User: What surface does this nanobody cover on its target, a bacterial DUF2442 domain-containing protein?

Target: MIPKVIEIKPLEGYRLWLRFHDGTSGTVDLSAELWGPMFEPLKDKNLFAQATIDPELETVTWPNGADLAPEFLYQQTVQS

Starting nanobody: EVQLVESGGGLVQAGGSLRLSCVASGITVSKAYLAWYRQPPGNERDWVATIRGDSTNYADSVKGRFTVSRDNAKNTLYLQMNSLEPEDTATYYCWDKRNKIWGQGTLVTVSS

Predicted structure:
Amino acid sequence: MIPKVIEIKPLEGYRLWLRFHDGTSGTVDLSAELWGPMFEPLKDKNLFAQATIDPELETVTWPNGADLAPEFLYQQTVQS
Amino acid sequence: EVQLVESGGGLVQAGGSLRLSCVASGITVSKAYLAWYRQPPGNERDWVATIRGDSTNYADSVKGRFTVSRDNAKNTLYLQMNSLEPEDTATYYCWDKRNKIWGQGTLVTVSS
């Protein structure tokens, strides 16, 4: 099963609410993921809040080109 | 035409190591959005790891034990598997997200 992100809502505290193709939804805390050249800039809360869904990759992306694997997001959502 | 061919599977004892290869054609591995999945006997395919650009993500069950990497000159994706456990027994597949293409798989059997 390959997860697809179909809805997102950026939240305070570097969190996203996500909904997947199979109806699974939940909130993920991404604060521990904001390191390295691509993700460190997302500590800027204004940039973090601009998360959108990339229709080709079917996952979250940010304007600087950062993205997270939908499988990773799904794993985090199910555990939360 | 995109093609992915996995190799390097085999029988290994628990605690051992193995490196899998996924040789690609029709895409450039350094620019691709690639993942490893595995299918334990009698079960669904489970996500293992994803690599794209300079970013990687790992399933919790393999984090710290498995590492994905690429050799751009050979257009090949690797999965280095260390500290193998019997629960890692599965057919391992590489997956190209953008083209939605699977490889044929390579079998890894971990004996206790």

Reply: It covers hydrophobic target residues, including Ile2, Leu57, Ala69 and Phe72, interspersed with the acidic Glu56, Glu58, Asp67 and Glu71. Numbering is sequential along each chain, not by an antibody scheme. Every structure and effect here comes from computational prediction of the interface, not from measurement. Each round is compared with the parent, the best design so far.

User: Does Tyr33Ile, in the binder's CDR1, weaken binding?

Reply: Yes, predicted binding drops sharply. The tyrosine rests against target Leu57 and hydrogen-bonds to Asp67. Isoleucine has neither ring nor hydroxyl, and the variant cannot be placed reliably.

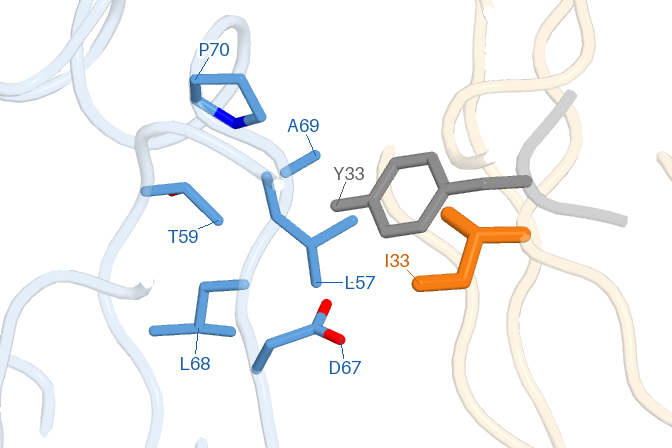
Tyr33Ile near target Leu57 and Asp67, with the old side chain gray, the new one orange and target residues blue. In every panel, a dashed line is a polar contact in that particular model; the description keeps to bonds found in a majority of the models.

User: I need a binder at least as good as the parent. Does Arg52Gln, in CDR2, clear that bar?

Reply: No, it is predicted to fall far short. Arginine forms a salt bridge with target Asp67 and hydrogen-bonds to its backbone. Neutral glutamine leaves the docking uncertain, suggesting that the charge matters.

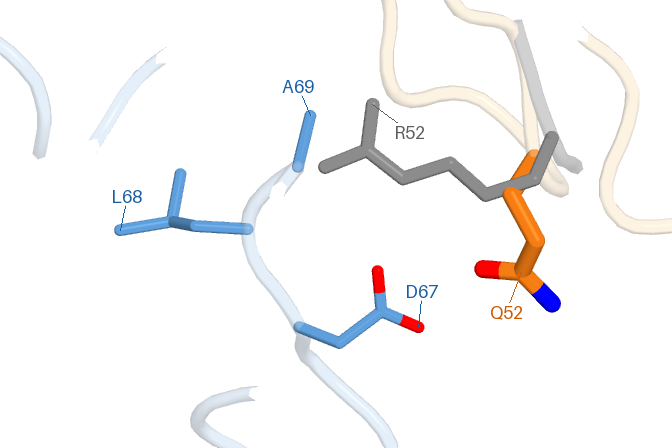
Arg52Gln beside target Asp67, Leu68 and Ala69.

User: Is binding enhanced by Ala59Gly, in CDR2?

Reply: No, modelled binding is essentially unaltered, so the parent stays. Either residue only grazes target Gln75, and the methyl group seems to contribute little.

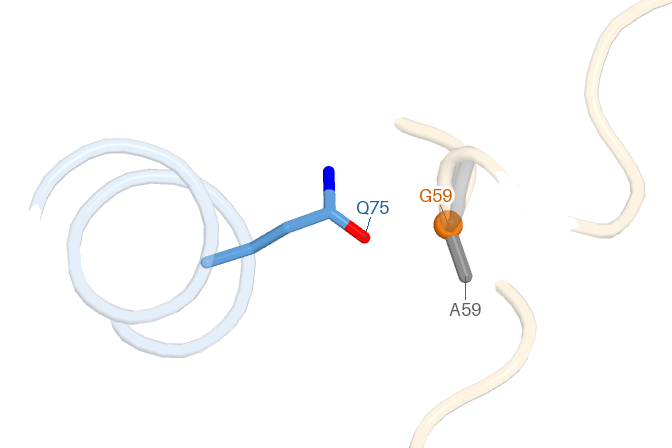
Ala59Gly beside target Gln75.

User: If we introduce Tyr33Met with Trp95Leu in CDR3, should we expect improvement?

Reply: No, expect a steep decline. The aromatic rings lying against target Leu57 and Ile2, respectively, both go, and no dependable binding arrangement emerges. The two edits' effects cannot be separated.

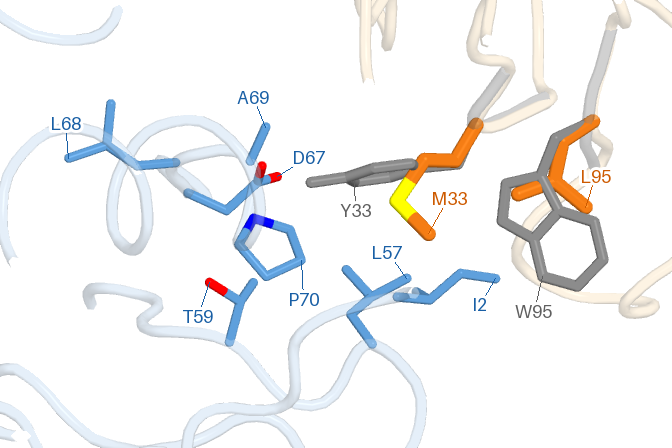
Tyr33Met and Trp95Leu overlaid on the parent's pose, near target Leu57 and Ile2.

User: Does the CDR2 pair Thr50Glu and Arg52Pro weaken binding?

Reply: Yes, severely in the prediction, which finds no convincing placement. In the parent, Thr50 sits against target Ala69 and Arg52 pairs with target Asp67. Adding an acid and removing a base probably suits this acidic surface poorly, and proline may also distort the backbone.

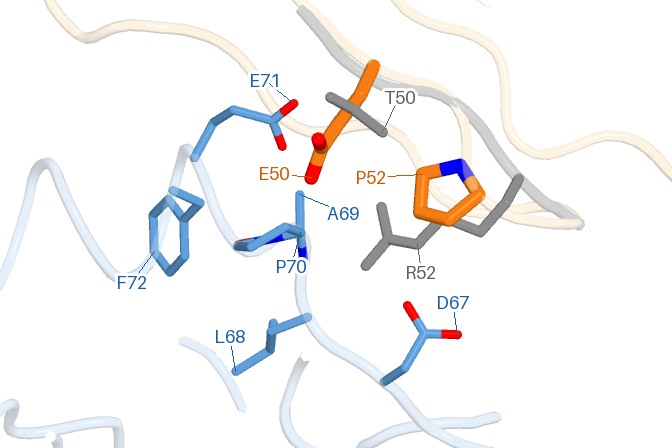
Thr50Glu and Arg52Pro overlaid on the parent's pose, near target Asp67, Ala69 and Glu71.

User: Does Thr28Asp with Tyr33Ile, both in CDR1, at least match the parent?

Reply: No, it is predicted to fall well short, with no settled docking. Binder Thr28 has no lasting target contact. Tyr33Ile alone already causes a large loss, and the aspartate does not rescue it.

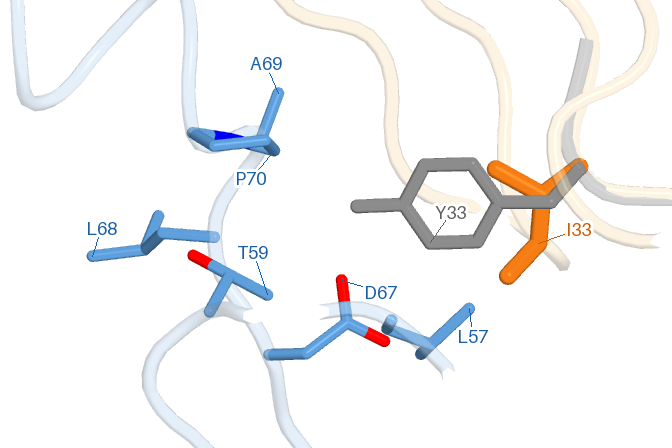
Tyr33Ile in the double variant, overlaid on the parent's pose near target Leu57 and Asp67.

User: Is binding enhanced by Gly53His with Asn57Pro, both in CDR2?

Reply: Yes, predicted binding is enhanced, and this becomes the parent. Where glycine has no stable contact, histidine meets target Met38 and hydrogen-bonds to Asp67 and the Gly65 backbone. Proline keeps the asparagine's contact with target Phe72 but not Ala69.

Elsewhere, the backbones of binder Arg45 and Tyr58 gain hydrogen bonds to target Met1 and Gln75, while binder Tyr33 and Arg52 each lose one to target Asp67. Neither edit can take the credit alone.

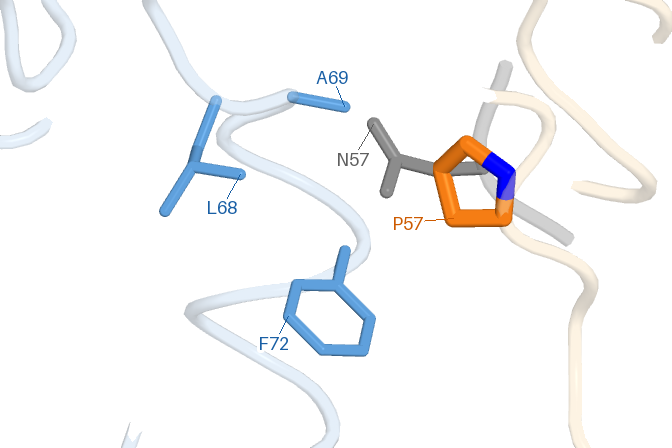
Asn57Pro near target Leu68, Ala69 and Phe72.

User: If we introduce His53Asp, should the binder improve?

Reply: No, expect a decline. The histidine's contacts with target Met38, Gly65 and Asp67 disappear, and the new carboxylate may be repelled by Asp67.

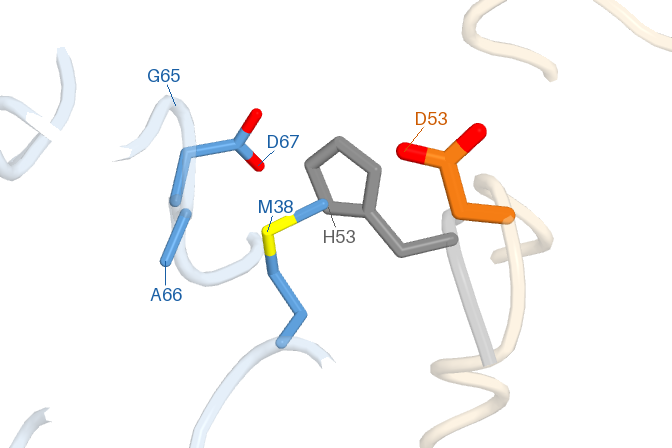
His53Asp near target Met38, Gly65 and Asp67.

User: Does Asp54Lys, next along the loop, weaken binding?

Reply: Yes, it is predicted to. Aspartate only brushes target Trp35 and Pro37, and lysine finds no regular partner. These contacts do not explain the loss.

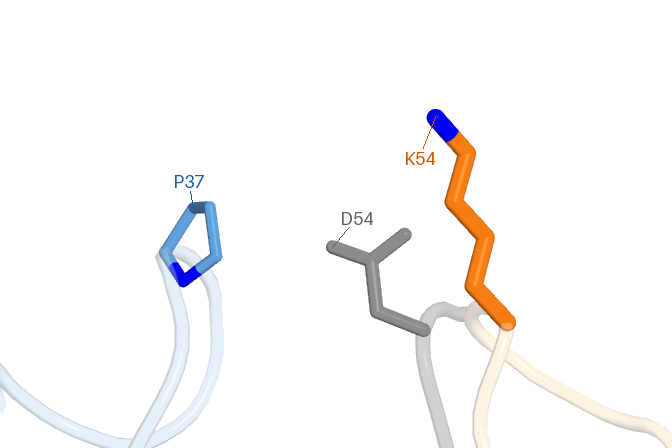
Asp54Lys near target Pro37.

User: I need to equal the parent or better it. Does Tyr33Trp clear that bar?

Reply: Yes, it surpasses the parent in the prediction and is carried forward. Tyrosine here leans only on target Leu57, whereas tryptophan also reaches Thr59, Asp67, Leu68, Ala69 and Pro70. Its broader ring probably fills this patch more completely. Binder Lys97 also gains contact with target Pro70.

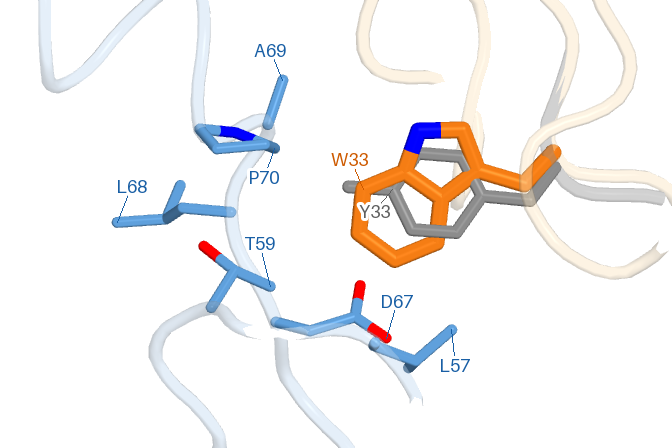
Tyr33Trp among target Leu57, Thr59 and Asp67 through Pro70.

User: Is binding enhanced by Lys97Tyr, in CDR3?

Reply: No, computed binding is greatly diminished. Lysine lies against target Leu57 and Pro70 and hydrogen-bonds to the Leu57 backbone. Tyrosine keeps Pro70 but leaves Leu57 to hydrogen-bond with target Glu71. Losing the Leu57 contact, the positive charge or both may be responsible.

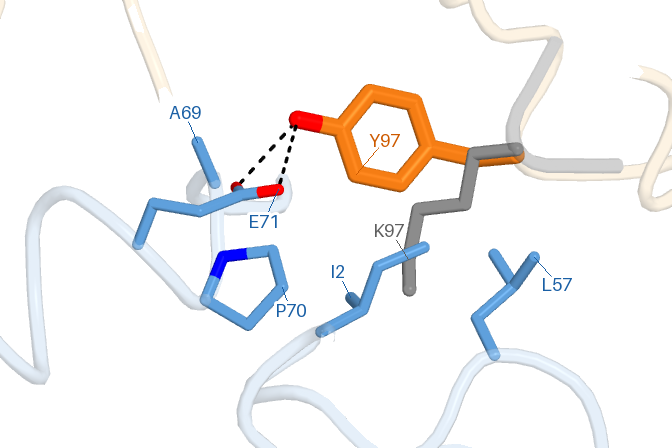
Lys97Tyr near target Leu57, Pro70 and Glu71.

User: If we introduce Lys97Arg, should we expect improvement?

Reply: No, expect no meaningful change, so lysine stays. Arginine keeps the contacts with target Leu57 and Pro70, trading the backbone hydrogen bond for a salt bridge to Glu71. Either long, positive side chain seems to serve.

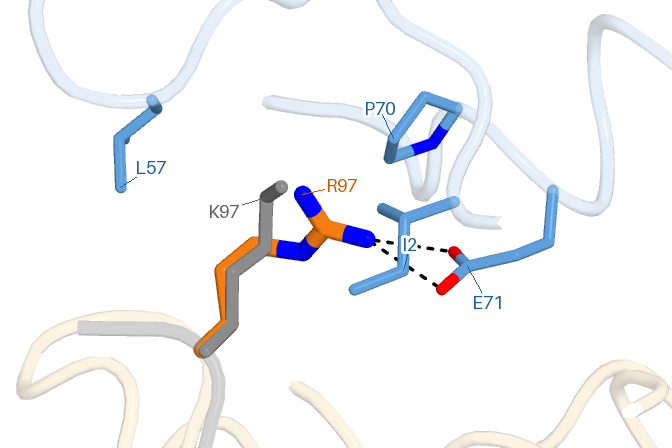
Lys97Arg near target Leu57, Pro70 and Glu71.

User: Does Trp33Val weaken binding?

Reply: Yes, the predicted loss is large, and the binder's placement becomes unreliable. Small, branched valine presumably cannot span the target from Leu57 to Pro70 as tryptophan does. Every nonaromatic replacement tried here fits that need for a broad ring.

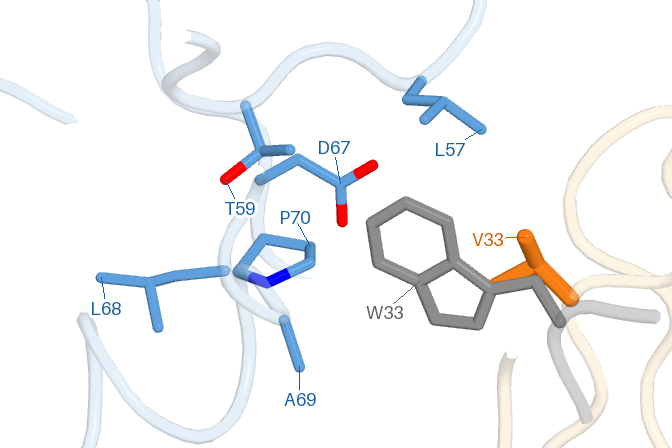
Trp33Val near target Leu57, Asp67 and Pro70.

User: Is Thr50Lys at least as good as the parent?

Reply: No, it is predicted to fall far below, with no trustworthy docking. Threonine fits against target Ala69, where a long, charged side chain may lack room despite the acids nearby.

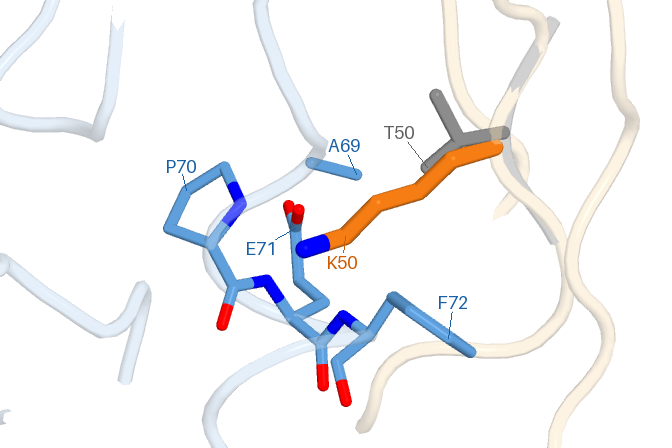
Thr50Lys overlaid on the parent's pose, near target Ala69 and Glu71.

User: Is binding enhanced by Pro57Ala?

Reply: No, modelled binding is diminished. Both residues touch target Phe72, so the contacts offer no explanation. Proline's rigid ring may help hold CDR2 in shape.

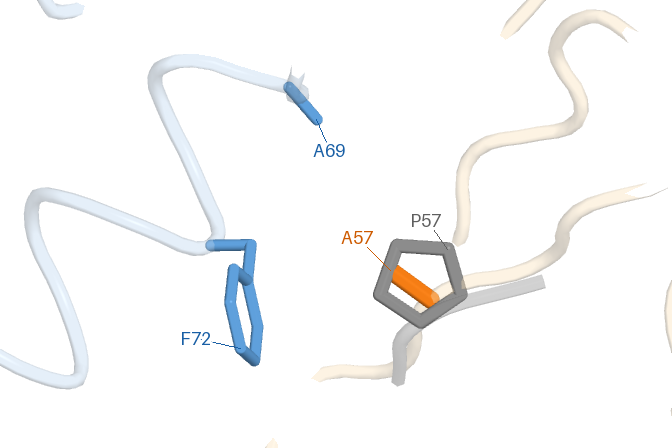
Pro57Ala near target Ala69 and Phe72.

User: Should we expect Arg52Glu to improve the binder?

Reply: No, expect a large decline. The salt bridge with target Asp67 gives way to two neighboring negative charges, and binder Lys97 loses contact with target Pro70. As with glutamine and proline, the result points to a need for positive charge here.

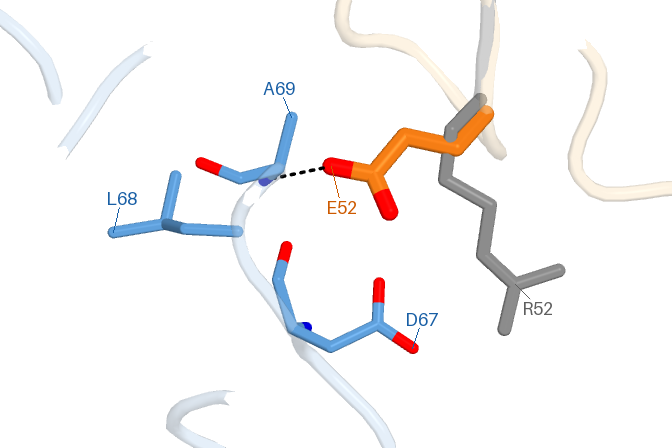
Arg52Glu beside target Asp67, Leu68 and Ala69.

User: Does Ser55Lys, in CDR2, weaken binding?

Reply: No, it strengthens predicted binding and joins the parent. Serine has no consistent contact, but lysine extends along target Trp35, Phe39 and Leu68 to Glu33, forming a salt bridge and a hydrogen bond to that residue's backbone. A hydrocarbon stem with a charged tip appears well suited to this hydrophobic patch edged by an acid. Binder His53 also gains contact with target Phe39.

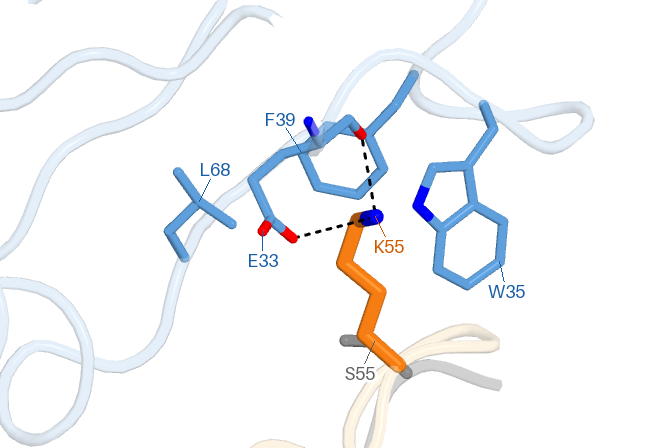
Ser55Lys among target Glu33, Trp35, Phe39 and Leu68.

User: Does His53Asn clear the bar this parent sets?

Reply: Yes, it is predicted to match it, though histidine stays. Asparagine only skims target Asp67, giving up the hydrogen bond there and the contacts with Met38 and Phe39. Binder Lys55 also loses some packing. The histidine's contacts thus seem dispensable in this parent, suggesting that aspartate's penalty comes from its charge.

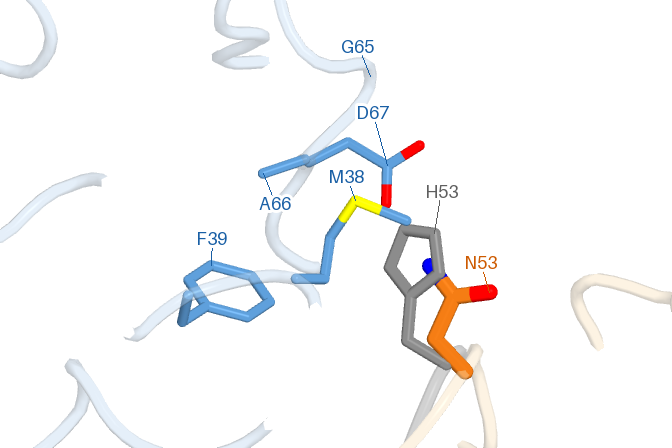
His53Asn near target Met38, Phe39 and Asp67.

User: Which design is best overall?

Reply: The one carrying Tyr33Trp, Gly53His, Ser55Lys and Asn57Pro. It has a confidently modelled interface and is predicted to bind far better than the start.

Final nanobody: EVQLVESGGGLVQAGGSLRLSCVASGITVSKAWLAWYRQPPGNERDWVATIRHDKTPYADSVKGRFTVSRDNAKNTLYLQMNSLEPEDTATYYCWDKRNKIWGQGTLVTVSS

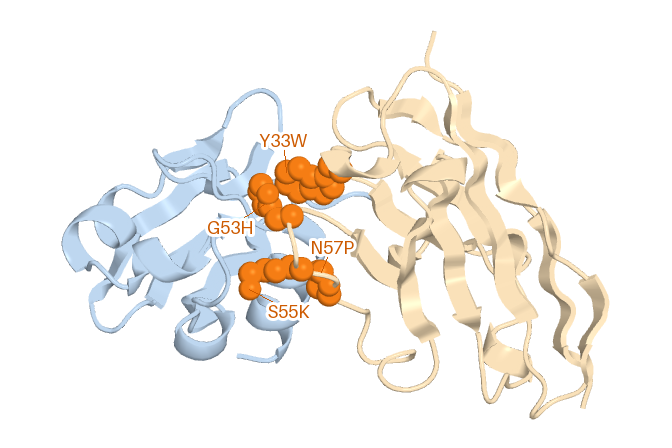
The final complex, with the target pale blue, the binder pale orange and side chains that differ from the start as orange spheres.

User: What does this target want from a binder?

Reply: The predictions favor a broad aromatic at binder position 33, preferably tryptophan, against target Leu57 and Asp67 through Ala69. They favor binder Arg52 paired with target Asp67, and binder Lys55 reaching target Glu33. Compact threonine suits binder position 50, proline 57, histidine or asparagine 53, and lysine or arginine 97.

Binder Tyr37, Trp47, Trp95 and Trp102 cover target Ile2, Glu71 and Phe72, and binder Asp60 hydrogen-bonds to target Gln75 and Gln79, though no round isolates their contributions.

On the binder, the predictions argue against nonaromatic residues at 33, long charged ones at 50, acids at 52 or 53, lysine at 54 and tyrosine at 97. Although the surface is acidic, positive charge appears to help only where the side chain fits and reaches a partner.